# Side-chain edits to a minibinder for an Alteromonas antirepressor-domain protein

The starting design was a helical minibinder of 94 residues that laid its third and fourth helices against an Alteromonas protein containing an antirepressor Ant N-terminal domain.

Target sequence: MTEPTAKFKTIIEFHGMLLTVITYENTDYIPLKPIVEMLGLQWKSAREAAISGDNRELYGCCELKEPVFNSFDTLKGAKNTMFILLESCEMYLARVNTTRVRANGNETVADNLLALQKEWRKALHDYETKGIAFKASKGSDLVKLDKIKDPHIRAEYARDINERYGMNIPIGRQTVMDV

Starting binder: SYKELVAAIAKRLRSKGLEVAVEALARFLASSPSSDAFRAPPPDDKSSAAQWFKKVLEVVDKSADHYSPDQQKVMVDQLIKAFRFAIFQEAEER

Co-folded model of the target and the binder:
Amino acid sequence: MTEPTAKFKTIIEFHGMLLTVITYENTDYIPLKPIVEMLGLQWKSAREAAISGDNRELYGCCELKEPVFNSFDTLKGAKNTMFILLESCEMYLARVNTTRVRANGNETVADNLLALQKEWRKALHDYETKGIAFKASKGSDLVKLDKIKDPHIRAEYARDINERYGMNIPIGRQTVMDV
Amino acid sequence: SYKELVAAIAKRLRSKGLEVAVEALARFLASSPSSDAFRAPPPDDKSSAAQWFKKVLEVVDKSADHYSPDQQKVMVDQLIKAFRFAIFQEAEER
Repeated sequence: MTEPTAKFKTIIEFHGMLLTVITYENTDYIPLKPIVEMLGLQWKSAREAAISGDNRELYGCCELKEPVFNSFDTLKGAKNTMFILLESCEMYLARVNTTRVRANGNETVADNLLALQKEWRKALHDYETKGIAFKASKGSDLVKLDKIKDPHIRAEYARDINERYGMNIPIGRQTVMDV
Repeated sequence: SYKELVAAIAKRLRSKGLEVAVEALARFLASSPSSDAFRAPPPDDKSSAAQWFKKVLEVVDKSADHYSPDQQKVMVDQLIKAFRFAIFQEAEER
């Protein structure tokens, strides 16, 4: 009998976390335990919650075999490891209770995660009401603003940036010359 | 060599102040002193291993620098797994 085996694909950075990505049946997965541990949560209870009820389907939970090594290049064997879909990473993190992360002494992680949850809350709302959502990034938005040539569009975009990030980029009619 | 590439990763982690991660990588490097991977030719720019190391360096550069010692151990475990997988898969493709 052939057990399902994960095939290594790459390593990624996701909001400060380093995560291995594997492929199984042309679908990308990430290991759940490192995410839980980076949040400072208890693995046993987090695993039980992730596979309970409809969460298993929502996250795409599956156990896949991972190689285990004795040394640099010596394969020891394999073990079953819990994975979730790569595309479910945001959904998993959005449903994490940041109060519990904070209570476990991980205040910076909790603050960063809450900020991401708020950003995704806005993105989801925009998708549902406007049919499109823009990924907000202070650095990216400032670069885009610098490239906008039309003064009215630039002013409206600057106003949105100011409201979103609490900035004071000049707006008004500065692009309309009296001279 | 792979040993030199792992040392480059450790240097990047040290520059971020992640000393627990650096120590764990040093232990990993010491655990395979005579492995064939250390004797293998350096990966060229087009090999999957070379591309993987380039990706790993980019990922480490972008990683957060506020990790606790326990979180640094988790991060290094992910790095070591990825490194071992890439070497194992490259060897199988030969």

All structures and binding outcomes described here were computed rather than measured.

Binder helix 4 ran from the target's helical residues P34, E37 and M38 across its strands to F8 and F69. Helix 3 covered target I11 and E13, while several binder side chains, including F28, F38 and F83, surrounded the target's loop residue F72. Each candidate was compared with its parent sequence, the best design up to that point.

## V74D

In the V74D variant, predicted recognition of the target was poorer than in the parent sequence. V74, on helix 4, had rested against target P34, E37 and M38, whereas the aspartate candidate could not be placed reliably. A carboxylate was probably ill suited to two nonpolar neighbours and a glutamate. Valine stayed.

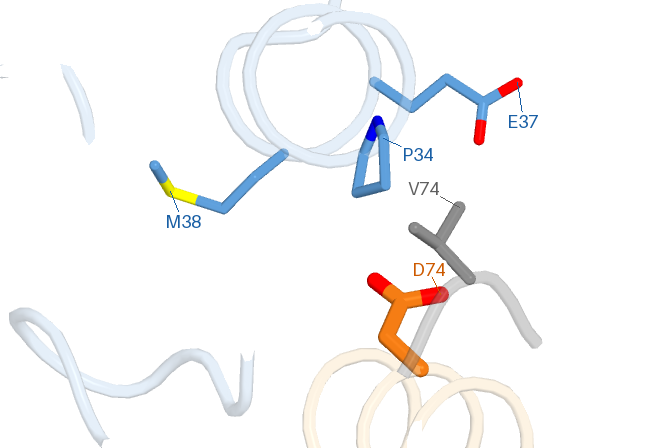
V74D beside target P34, E37 and M38, with the old side chain gray, the new one orange and target residues blue. In every panel, a dashed line is a polar contact in that particular model; some don't hold up in repeat predictions, and the text doesn't count them.

## Q71D

Following Q71D, the complex showed impaired binding in the model. Q71, on helix 4, had touched target M38 and hydrogen-bonded to its backbone. No dependable arrangement emerged for this candidate, but aspartate is shorter and lacks the amide donor, so it plausibly could not keep that bond. The edit was dropped.

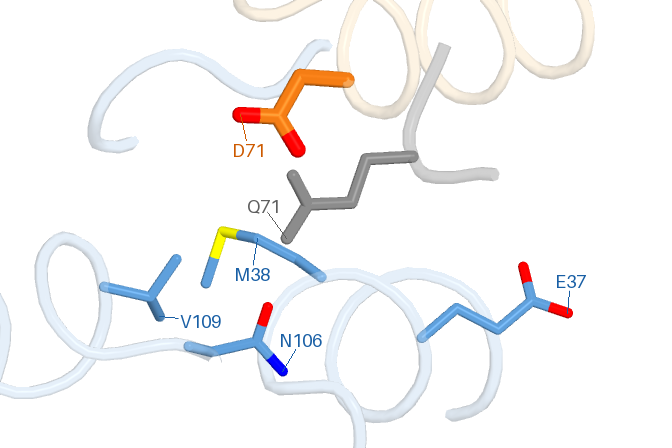
Q71D with target E37, M38, N106 and V109.

## F85W

Incorporating F85W was predicted to boost affinity. On helix 4, F85 had met target F8, E66, P67 and F69. Tryptophan kept the first three and exchanged F69 for A6 and I22, suggesting that its larger ring filled this mostly nonpolar site better. Elsewhere, binder P33 reached target F72, and binder Y67 lost a hydrogen bond to the target M17 backbone. The edit was carried forward.

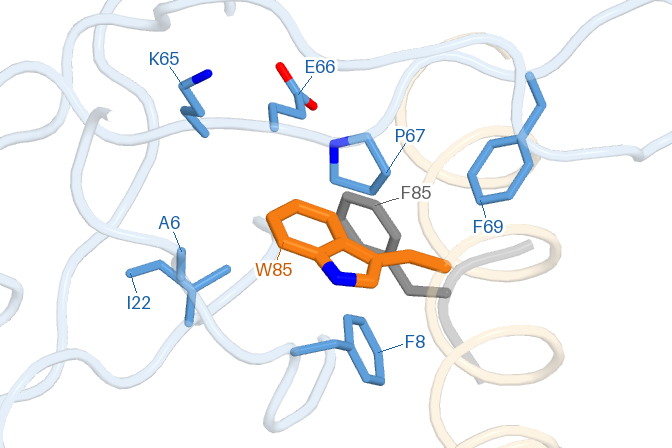
F85W among target A6, F8, I22, E66, P67 and F69.

## Y67W, M75Q and R84Q

With Y67W, M75Q and R84Q together, modelled recognition improved over the parent sequence. In the loop before helix 4, W67 kept the hydrogen bond to the target G16 backbone but lost tyrosine's packing against G16 and M38. On helix 4, M75 had touched only target L18; Q75 also reached M17 and M38 and hydrogen-bonded to the L18 backbone. Q84 stayed against target F69, trading arginine's salt bridge with D73 for a hydrogen bond to the S71 backbone.

Binder S35 also replaced S32 in bonding to target D73, and binder P33 left target F72. The new backbone bonds may have helped, although this candidate could not apportion credit. All three edits were kept.

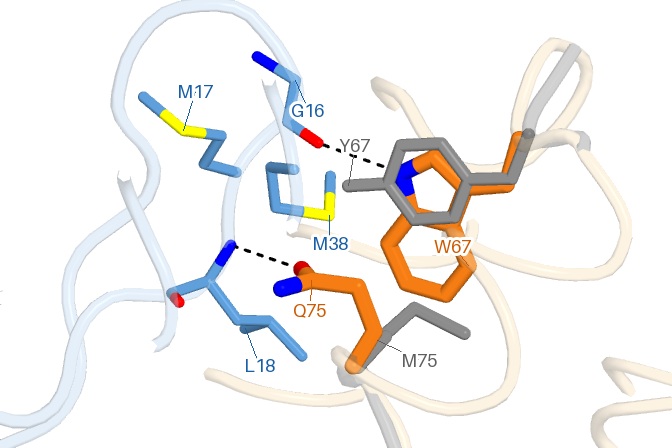
Y67W and M75Q with target G16, M17, L18 and M38.

## L18N, V74A and F88H

Following L18N, V74A and F88H, computed binding was impaired. Binder loop position 18 made no lasting target contact in either form, and H88 on helix 4 retained phenylalanine's contacts with target F69 and L75. A74 kept target E37 but lost P34 and M38. Binder Q78 gained backbone hydrogen bonds to target L18 and T20, while binder A82 lost target F8. Reduced nonpolar packing at 74 was a plausible cause, though not an isolated one. None of the edits was retained.

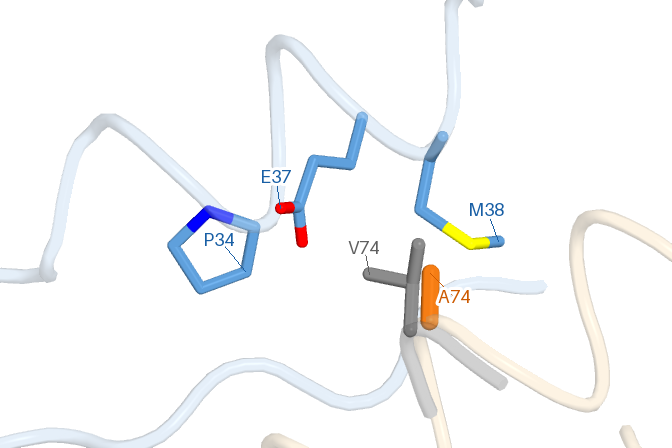
V74A with target P34, E37 and M38.

## W67Y

Restoring tyrosine through W67Y was predicted to reduce affinity. Y67 lay against target M38 and V109 but lacked tryptophan's hydrogen bond to the G16 backbone, and binder Q84 gained contact with target F72. In this background, the bond seemed to be worth more than the added packing. W67 remained.

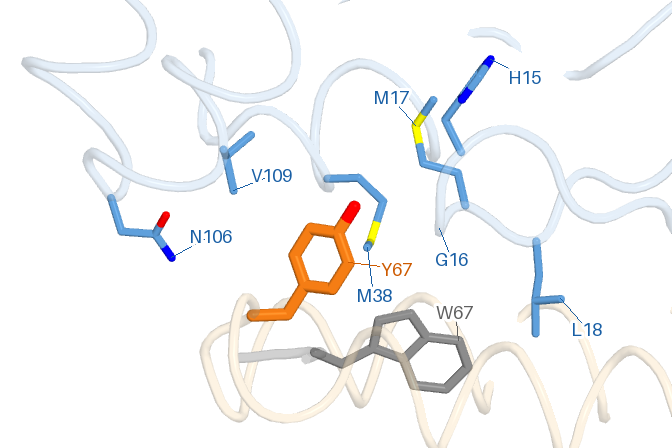
W67Y near target H15, G16, M17, M38 and V109.

## A82S

The A82S variant was predicted to recognize the target better than the parent sequence. On helix 4, alanine had touched target F8 and I11; serine lay against T20 instead. A small polar group may have suited the neighbouring threonine, although no hydrogen bond appeared to explain the gain. S82 was carried forward.

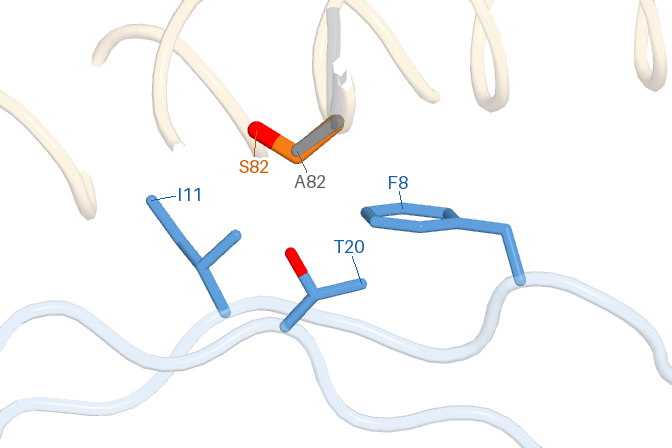
A82S with target F8, I11 and T20.

## Q78E

After Q78E, the complex showed essentially unchanged binding in the model. Like glutamine, glutamate at this helix 4 position hydrogen-bonded to target T20 and touched P34, consistent with both being able to accept a bond from a hydroxyl. A new salt bridge between binder K81 and target E66 brought no evident net benefit. Q78 stayed.

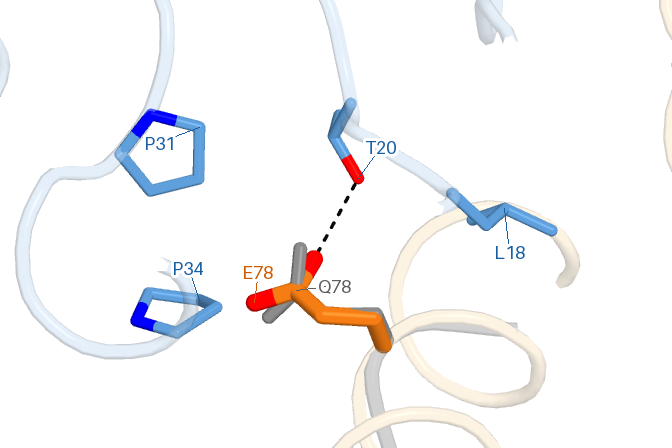
Q78E with target L18, T20, P31 and P34.

## F88Y

Incorporating F88Y left expected affinity about the same. Both rings rested on target F69 and L75, and the added hydroxyl found no bonding partner on the target. The parent sequence stood.

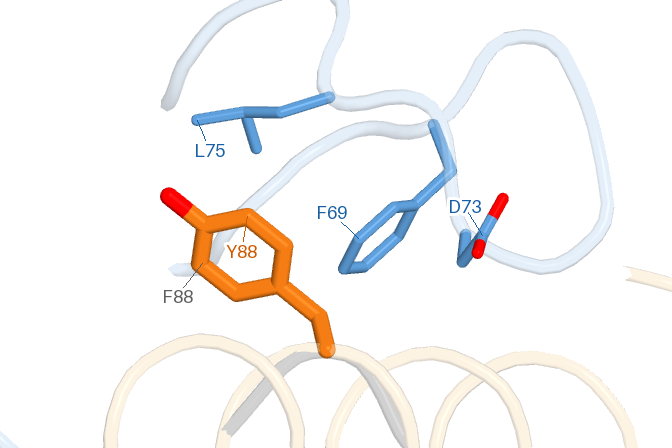
F88Y with target F69, D73 and L75.

## F83M

In the F83M variant, computed recognition roughly equalled that of the parent sequence. Methionine on binder helix 4 preserved the contact with target F72, so a flexible nonpolar chain could apparently stand in for the ring. The edit was not adopted.

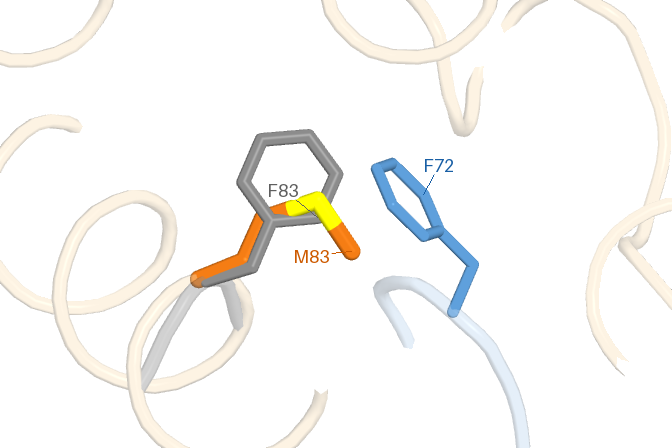
F83M beside target F72.

## F88W

Following F88W, predicted binding was largely unchanged. Tryptophan met the same target residues as phenylalanine, F69 and L75. Unlike at position 85, the larger ring reached no new partners, which may explain why it added nothing. F88 was retained.

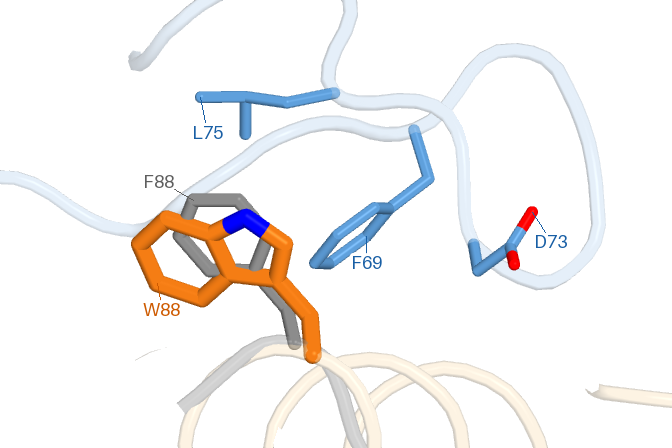
F88W with target F69, D73 and L75.

## S35A, Q78V and Q84L

Incorporating S35A, Q78V and Q84L was not expected to alter affinity appreciably. Binder loop residue 35 exchanged a hydrogen bond to target D73 for contact with F72. V78 lost the bond to target T20, kept P34 and added L18. L84 gave up bonds to the backbone of target S71 and F72 and lay against F69 and F72. New nonpolar contacts may have offset the lost bonds. The parent sequence was kept.

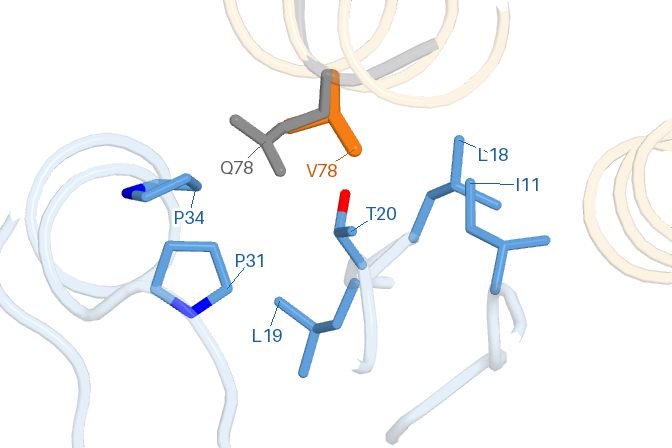
Q78V among target I11, L18, T20, P31 and P34.

## F38M, K62I and W67F

In the candidate combining F38M, K62I and W67F, predicted recognition was far poorer than in the parent sequence. Binder loop residue 38 lost its hold on target F72. On helix 3, K62 had formed a salt bridge with target E13, whereas isoleucine only grazed E13 and G16. F67 touched target G16 and M38, but its ring had no donor for the G16 backbone bond.

Hydrogen bonds from binder S35 to target D73 and binder S63 to target E13 also disappeared. New ones from binder Q75 and S82, to target G16 and T20 respectively, evidently did not compensate. No single edit could be blamed, and all were discarded.

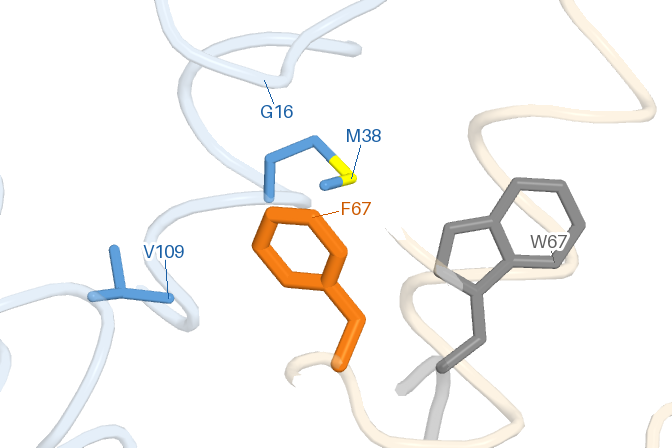
W67F with target G16, M38 and V109.

## K55I

Following K55I, modelled binding stayed about level. This helix 3 residue shifted its contact from target I11 to I12, and binder S63 lost its hydrogen bond to target E13. Lysine had made no salt bridge with the target, perhaps explaining why its charge was dispensable. K55 remained.

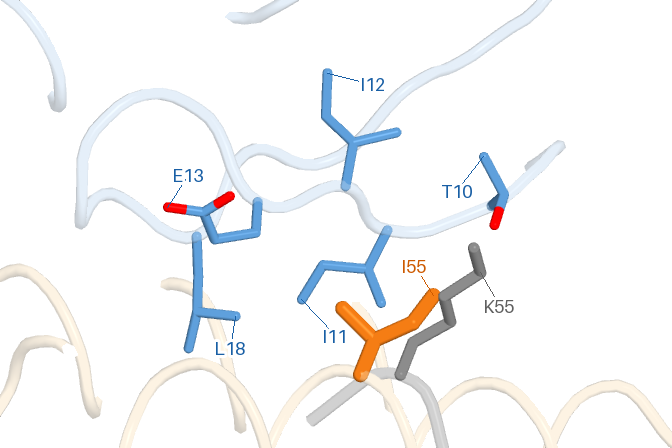
K55I with target T10, I11, I12, E13 and L18.

## V56A

Incorporating V56A was predicted to raise affinity. Valine on helix 3 had pressed against target I11, which alanine scarcely reached. The contacts did not explain the gain, though a smaller side chain might have let the helix settle more comfortably. The edit was kept.

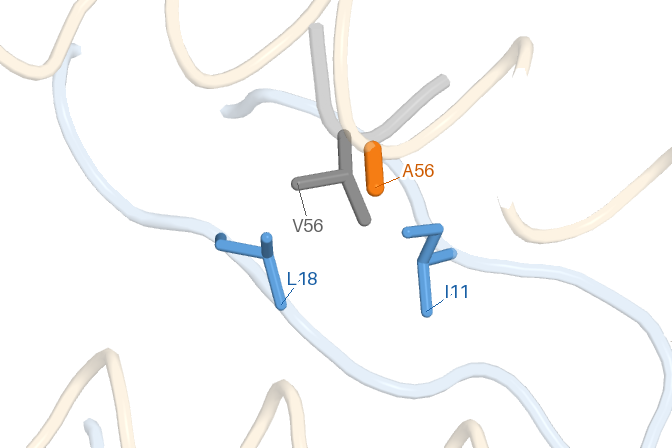
V56A with target I11 and L18.

## The resulting design

The best design overall carried V56A, Y67W, M75Q, A82S, R84Q and F85W. It was predicted to bind far better than the starting design, through a confidently modelled interface.

Final binder: SYKELVAAIAKRLRSKGLEVAVEALARFLASSPSSDAFRAPPPDDKSSAAQWFKKALEVVDKSADHWSPDQQKVQVDQLIKSFQWAIFQEAEER

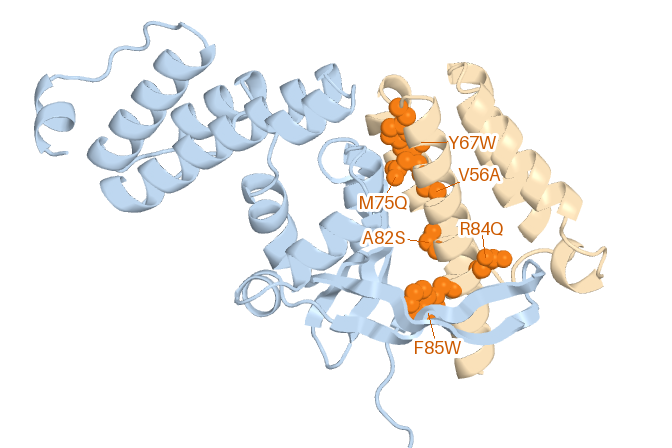
The final complex, with the target pale blue, the binder pale orange and side chains that differ from the start as orange spheres.

## What this target wants from a binder

The predictions favored a helix 4 that combined nonpolar packing with hydrogen bonds to the target's backbone. It carried tryptophan at 85 among target F8, I22 and P67, valine at 74 against target P34 and M38, and glutamine at 71 reaching the target M38 backbone. Glutamines at 75 and 84 also bonded to the backbone, but were favored only as part of a group. Small residues were preferred at two positions facing the target's strands: serine over alanine at 82 and, on helix 3, alanine over valine at 56.

In the loop between these helices, the predictions favored tryptophan at 67, bonded to target G16. The best design also kept binder K62 paired with target E13, and a nonpolar cluster, including binder F38, around target F72. Binder positions 55, 78 and 83 tolerated the substitutions tried, and 88 accepted phenylalanine, tyrosine or tryptophan about equally.

The predictions argued against aspartate at 71 or 74 and, less directly, against shrinking 74. They most strongly disfavored removing the ring at 38, the charge at 62 and the hydrogen-bond donor at 67 together.